Recognition of Q75QN6 by a nanobody

Target sequence (UniProt Q75QN6): KPSMIQENLFIGGGLAARSIYTLQHLGITHVLCLCANEIGQSDTQYPDLFEYQNFSITDDEDSNIESIFQEALDFIKHGEETGGKILVHCFEGRSRSATVVLAYLMLQKKLTLLEAWSKLRKVHRRAQPNDGFARILINLDKKCHG

Starting nanobody (VHH) sequence: QVQLQESGGGLVQPGGSLRLSCAASGFTFSSYWMHWVRQAPEKGLEWVSTISTGAGFTYYADSVKGRFTVSRDNAKNTLYLQMNSLKPEDAAQYYCAKYGSSMRTYGYDYRGQGTQVTVSS

Co-folded model of the target and the binder:
Amino acid sequence: KPSMIQENLFIGGGLAARSIYTLQHLGITHVLCLCANEIGQSDTQYPDLFEYQNFSITDDEDSNIESIFQEALDFIKHGEETGGKILVHCFEGRSRSATVVLAYLMLQKKLTLLEAWSKLRKVHRRAQPNDGFARILINLDKKCHG
Amino acid sequence: QVQLQESGGGLVQPGGSLRLSCAASGFTFSSYWMHWVRQAPEKGLEWVSTISTGAGFTYYADSVKGRFTVSRDNAKNTLYLQMNSLKPEDAAQYYCAKYGSSMRTYGYDYRGQGTQVTVSS
């Protein structure tokens, strides 16, 4: 089941992304998929029901997830502008999706990493960016707040 | 190469109507949600309307609900915006756009010149 981070923003894994009736009931209109190569089969995406933005980011410490932060944030803002709700998901709902949500909270909502982490962990206990993603977030925090 | 060509703008009186068109090429039009966005002088880009691939869902900014109607003709690769009861605050450059994805373009892809809507007082 997806976790609600704020009124229009949800986080989950591949199971949440496949739970179409649940997503429709929650009012999800936009889906940000970080694991397209892992679940990019036609039976896991429904473009007539949801607008998608898809990335293929591996959950490896060396993956350059920072390269997609701005595009991911733009998609989240796009979904909010339409009055819609956005699901950010990866395969397990643990590392990639958490990293992007934390980046969103830091860059768009101007939270420190500590504040963003606390906020996410309250609603999504699975959140655990891998060590490489954690380093990226720590460096981002330093750039934003010194 | 995504190409979007907007037309149908012009000068109208308050309360008047215009119909905008957007001719699309360089991508599979029927596979994308399409959007209308607008920009007034010294303002940021403002979302106006969205239509799903098969036109089963339409969405509108609160400021245009009940006055604007988005539609599409997938056989003609054309997106439309019917604008009724136009107000001075609707004056802007209007762009059609697709969002994201398999063509390696992220964000709104609004590569046309747009079409100007001017509402005289």

The site on the target had two parts. One was a loop from Pro47 to Phe50 that led into a strand at Glu51. The other was a helical face bearing Glu71, Asp74, Phe75, His78, Glu81 and Thr82. Both mixed acidic groups with rings or nonpolar side chains. Initially the nanobody's CDR2 met the loop, CDR3 and framework Trp47 lay against the helix, and CDR1 reached both parts.

Structures and outcomes alike were computed rather than measured, so every statement about binding is a prediction. Residues are numbered sequentially along each chain, without an antibody numbering scheme. Each variant was made from the best nanobody so far, called the template, and compared with it.

Variant 1. The change p.Tyr99Asn replaced a CDR3 tyrosine that rested against target Phe75 and His78 and hydrogen-bonded to the backbone of Asp74. It was predicted to be very harmful. No reliable binding geometry emerged. A short amide can form hydrogen bonds, but it probably could not supply the reach and flat surface that the ring offered the helix.

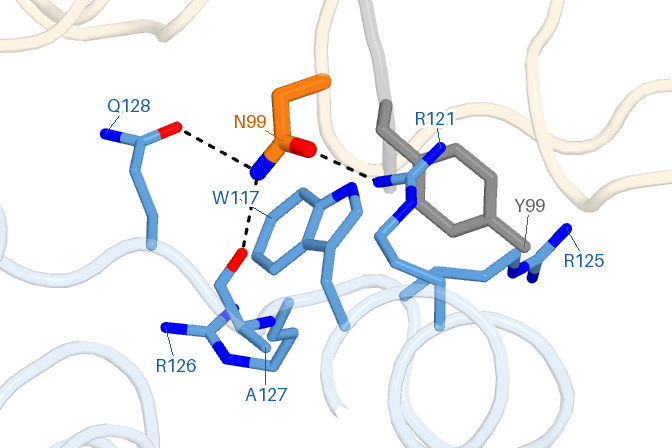
The p.Tyr99Asn change, with the old binder overlaid on the new pose, showing the old side chain in gray, the new in orange, and target residues including Trp117, Arg121 and Arg125 in blue. Each close-up shows one of several predicted models, with close polar atoms joined by dashes; the text counts only contacts that most of the models share.

Variant 2. In CDR1, p.Trp33Phe exchanged one aromatic residue for another. The tryptophan had touched target Phe50 and Glu51 and formed a hydrogen bond with the Pro47 backbone. The prediction was that this change was severely harmful, and the nanobody could no longer be placed with confidence. Phenylalanine is smaller and lacks the indole NH, so lost surface, the lost donor or both may have been responsible.

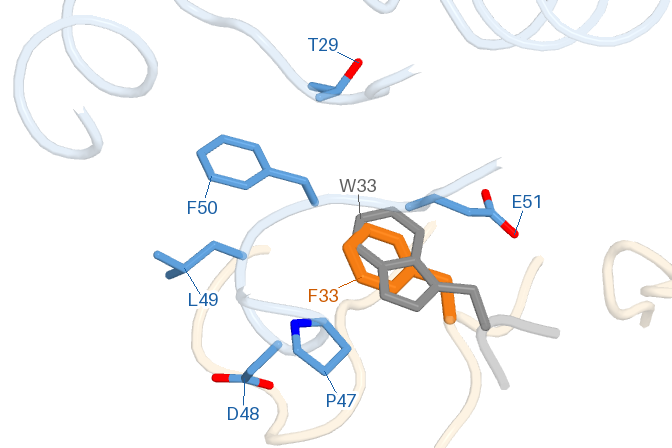
The p.Trp33Phe change beside target Thr29 and Pro47 through Glu51.

Variant 3. Also in CDR1, p.His35Trp replaced a histidine that hydrogen-bonded to target Glu51 and leaned on His78. Tryptophan was predicted to be highly harmful here. The modelled complex was uncertain, but the fused rings may have fitted poorly between the target's strand and helix.

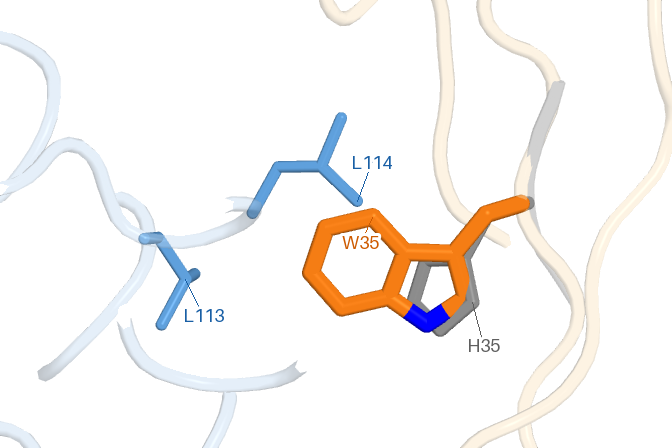
Overlaid binders at p.His35Trp, with target Leu113 and Leu114.

Variant 4. With p.His35Tyr, the same histidine between target Glu51 and His78 gave way to a phenol. This was predicted to be helpful, and the variant became the template. Tyr35 hydrogen-bonded to both Glu51 and His78 and lay against His78 and Thr82. Its hydroxyl, able to donate and accept at once, plausibly suited the task of linking strand to helix. The nanobody also shifted, bringing its Trp33, Tyr59 and Tyr108 against target Leu49, Thr29 and Thr82, respectively, while its Trp47 left target Glu81.

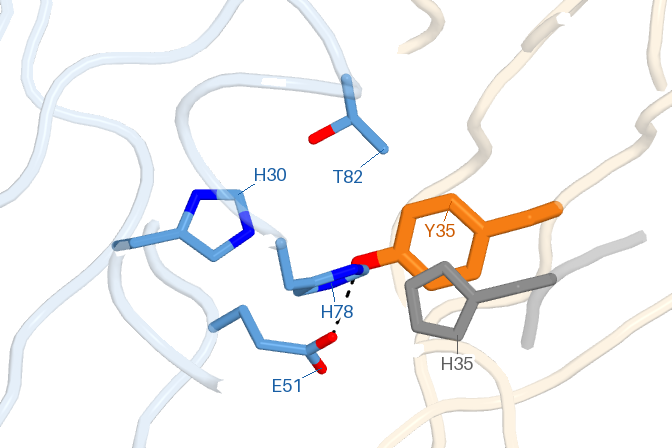
The p.His35Tyr change among target His30, Glu51, His78 and Thr82.

Variant 5. The pair p.Tyr35Val/p.Ala55Asn replaced the tyrosine contacting target Glu51, His78 and Thr82, along with a CDR2 alanine that only grazed Asp48. Together the changes were predicted to be very harmful, and they yielded no dependable pose. Valine has neither the length nor the polar tip to make the tyrosine's bonds, which seemed the likelier cause, although the two effects were not separated.

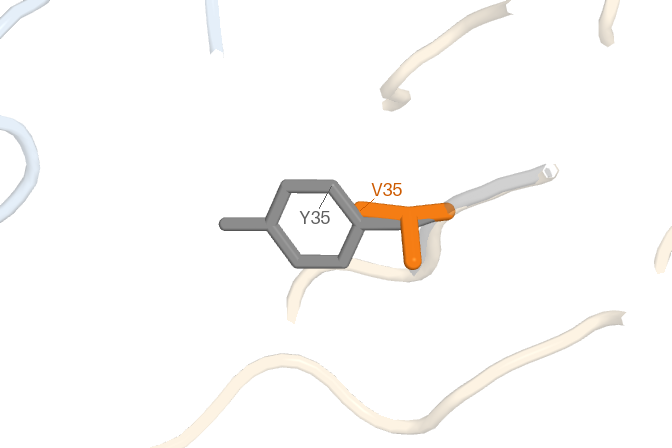
Overlaid binders at p.Tyr35Val, with no target residue within drawing range.

Variant 6. In p.Tyr35Lys/p.Ala55Asn, the tyrosine bridging target Glu51 and His78 became a flexible cation, and the alanine near Asp48 again became asparagine. This combination was predicted to be strongly harmful. The nanobody sat differently, with Lys35 forming a salt bridge to target Glu81 and Asn55 finding no lasting partner. An ion pair with the helix apparently could not replace the tyrosine's bridge, though Asn55 may have shared the blame.

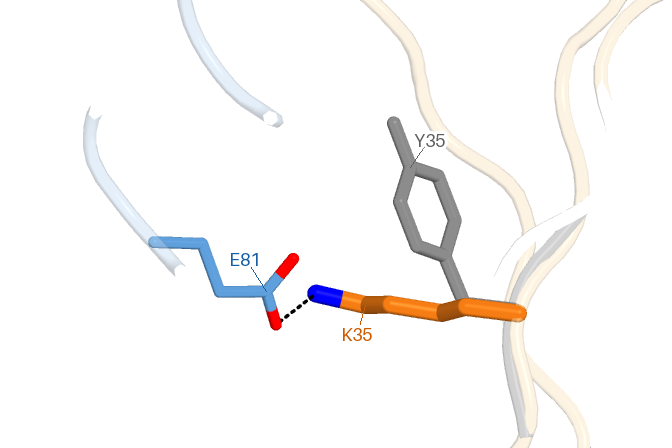
Overlaid binders at p.Tyr35Lys, with target Glu81.

Variant 7. The changes p.Ala55Gly/p.Met103Lys involved the alanine that brushed target Asp48 and a CDR3 methionine without a persistent contact. They were predicted to be helpful, and both entered the template. Neither new residue engaged the target steadily. Elsewhere, binder Ser101 gained a hydrogen bond to target Glu71, and binder Tyr108 lost contact with Thr82. Glycine may have eased the CDR2 turn, or lysine may have complemented the acidic site, but the contacts did not settle which mattered.

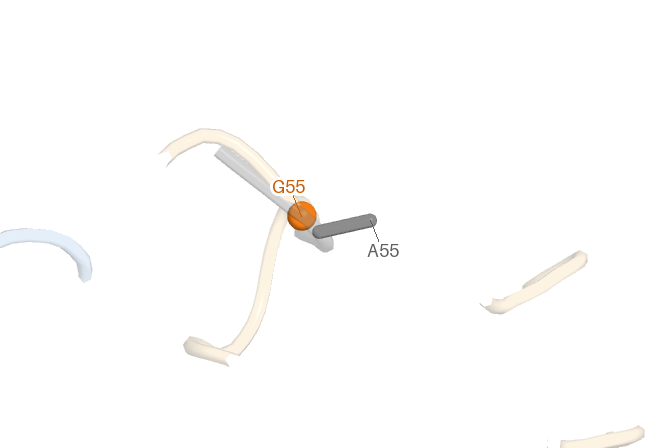
The p.Ala55Gly change, with no target residue within drawing range.

Variant 8. Within CDR3, p.Tyr99Phe/p.Lys103Met removed the hydroxyl from the ring lying on target Phe75 and His78, and restored methionine in place of a lysine with no steady partner. The pair was predicted to be severely harmful, leaving the pose unresolved. The hydroxyl may have mattered, since Tyr99 had bonded to the target backbone in the starting design. That bond was absent from this template, however, and the loss of Lys103 could also have contributed.

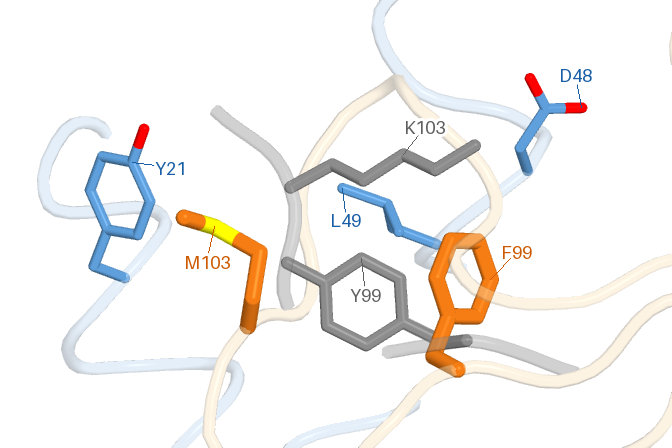
Overlaid binders for p.Tyr99Phe/p.Lys103Met, with target Tyr21, Asp48 and Leu49.

Variant 9. In CDR2, p.Phe57Ser put a small polar residue where a ring had covered target Asp48 and Leu49. Predicted to be helpful, it was carried into the template. Ser57 hydrogen-bonded to the Asp48 backbone, and binder Ser52 gained bonds to both the backbone and side chain of that aspartate. Binder Tyr35 added packing against target Glu51, while the binder's Ser101 and Tyr108 lost their contacts with Glu71 and His78, respectively. Removing the ring probably let CDR2 close around the aspartate with better-matched polar groups.

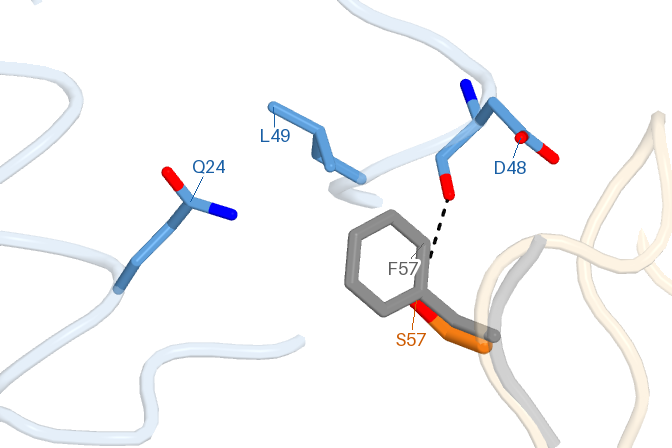
The p.Phe57Ser change beside target Gln24, Asp48 and Leu49.

Variant 10. The change p.Tyr99Arg replaced the ring that touched target Phe75 and His78 and now also bonded to the Phe75 backbone. It was predicted to be very harmful. Yet Arg99 kept both packing partners, formed a salt bridge with target Glu51, and hydrogen-bonded to Gln53 and the Tyr52 backbone, while binder Tyr106 gained contacts with Gln53 and Phe75. Binder Tyr35, however, lost its packing against Glu51 and its bond to His78. The new interactions seemingly failed to repay the loss of the phenol and the disturbance of its neighbour.

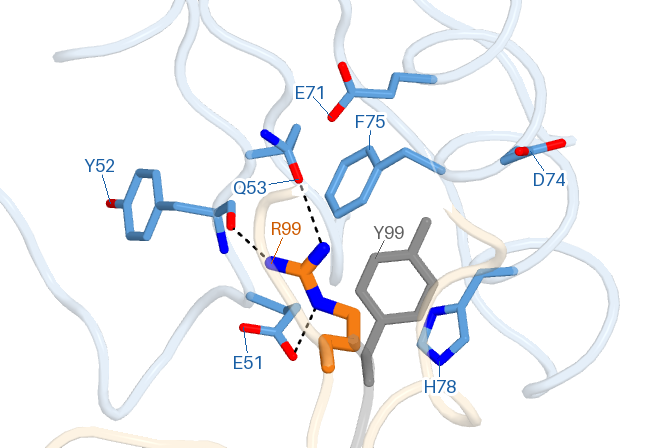
The p.Tyr99Arg change with target residues including Glu51, Gln53, Phe75 and His78.

Variant 11. With p.Lys103Tyr, an aromatic residue replaced the CDR3 lysine, which had no regular contact with the target. The change was predicted to be harmless but of no clear benefit, so the template kept lysine. Tyr103 likewise found no stable partner, which may explain the tolerance. Binder Arg104 gained a salt bridge to target Asp74 and binder Tyr106 met Glu81, perhaps offsetting the contacts that binder Trp33 and Trp47 lost with Thr29 and Gly83.

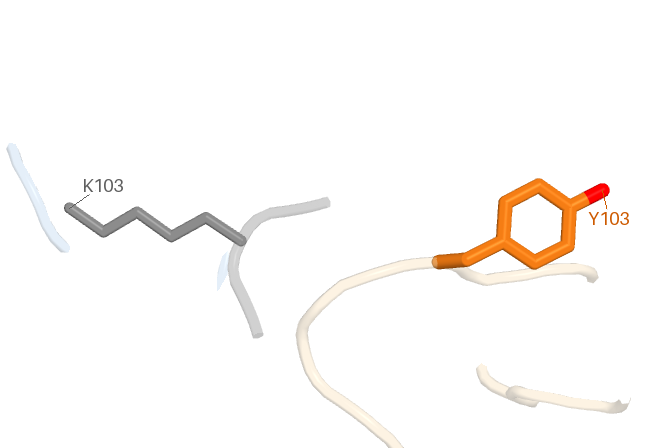
Overlaid binders at p.Lys103Tyr, with no target residue within drawing range.

Variant 12. The change p.Tyr35Phe took only the hydroxyl from the CDR1 tyrosine, which bonded to target Glu51 and His78 and pressed against both and Thr82. Its removal was predicted to be highly harmful, and no trustworthy pose remained. Because the ring was preserved, the result suggested that the hydroxyl's hydrogen bonds were central to this position.

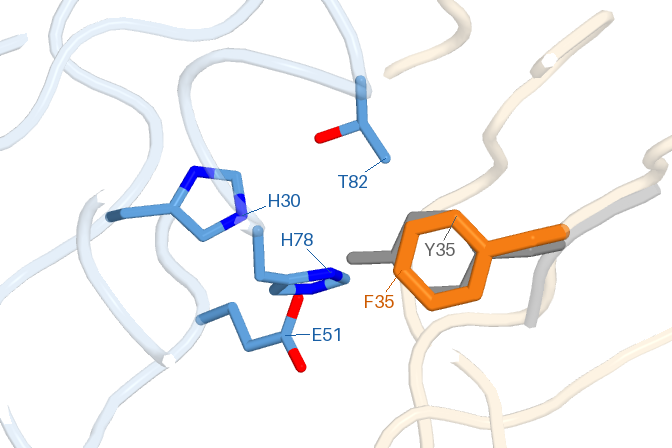
The p.Tyr35Phe change among target His30, Glu51, His78 and Thr82.

Variant 13. In CDR2, p.Thr53Glu replaced a threonine that touched target Pro47 and bonded to Asp48 through both its backbone and side chain. Glutamate was predicted to be severely harmful. The complex could not be modelled reliably, but a longer, negatively charged side chain would be expected to repel Asp48 and forfeit the hydroxyl's bond.

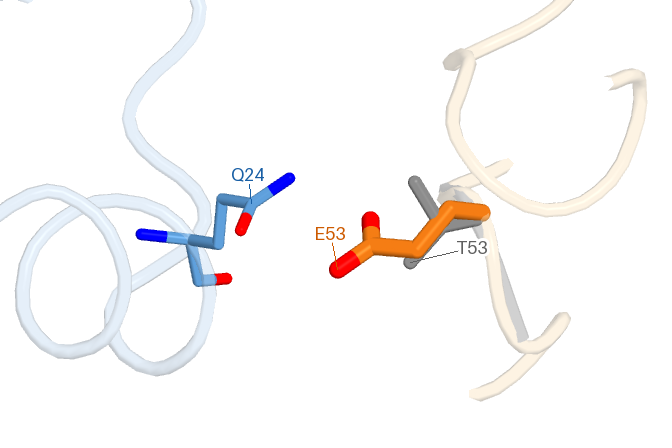
Overlaid binders at p.Thr53Glu, with target Gln24.

Variant 14. The pair p.Thr53Asn/p.Gly56Ser altered the same threonine beside target Pro47 and Asp48, and a CDR2 glycine whose backbone bonded to Asp48. It was predicted to be harmful. Asn53 still touched Pro47 but bonded to the backbone of Asp48 instead of its carboxylate, while Ser56 bonded to both. The binder's Ser101 met target Glu71 and its Arg104 paired with Asp74, but its Trp33 left Thr29. The previous donors may have fitted the aspartate better, though neither change was tested alone.

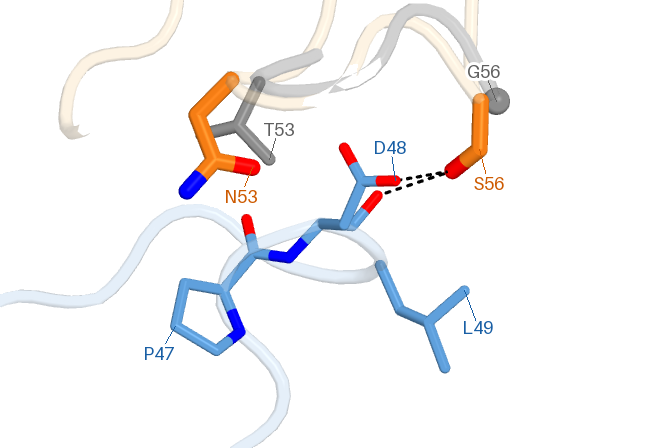
The p.Thr53Asn/p.Gly56Ser changes beside target Pro47, Asp48 and Leu49.

The best design was variant 9, which carried p.His35Tyr/p.Ala55Gly/p.Phe57Ser/p.Met103Lys. It was predicted to be far better than the start, and its interface was modelled with confidence.

Final sequence: QVQLQESGGGLVQPGGSLRLSCAASGFTFSSYWMYWVRQAPEKGLEWVSTISTGGGSTYYADSVKGRFTVSRDNAKNTLYLQMNSLKPEDAAQYYCAKYGSSKRTYGYDYRGQGTQVTVSS

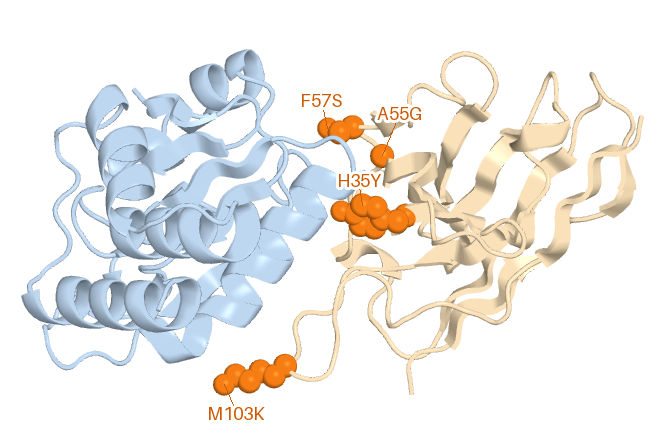
The whole final complex, with the target in pale blue, the nanobody in pale orange and side chains differing from the start as orange spheres.

The predictions favored a binder that met target Asp48 with small, uncharged residues. In CDR2, Ser52, Thr53 and Ser57 offered hydroxyls, and Gly54 through Gly56 bonded through their backbones. The rest of the site was best served by aromatics, especially those with a polar group: binder Trp33 against the target loop, Tyr35 between Glu51 and His78, and Tyr99 on Phe75 and His78. The binder's Trp47, Tyr59, Tyr106 and Tyr108 added packing but were never varied, and position 103 accepted lysine or tyrosine. The predictions argued against an acid at 53, a bulky ring at 57, a smaller ring at 33, and giving up the tyrosine at 35 or 99, even in exchange for a salt bridge.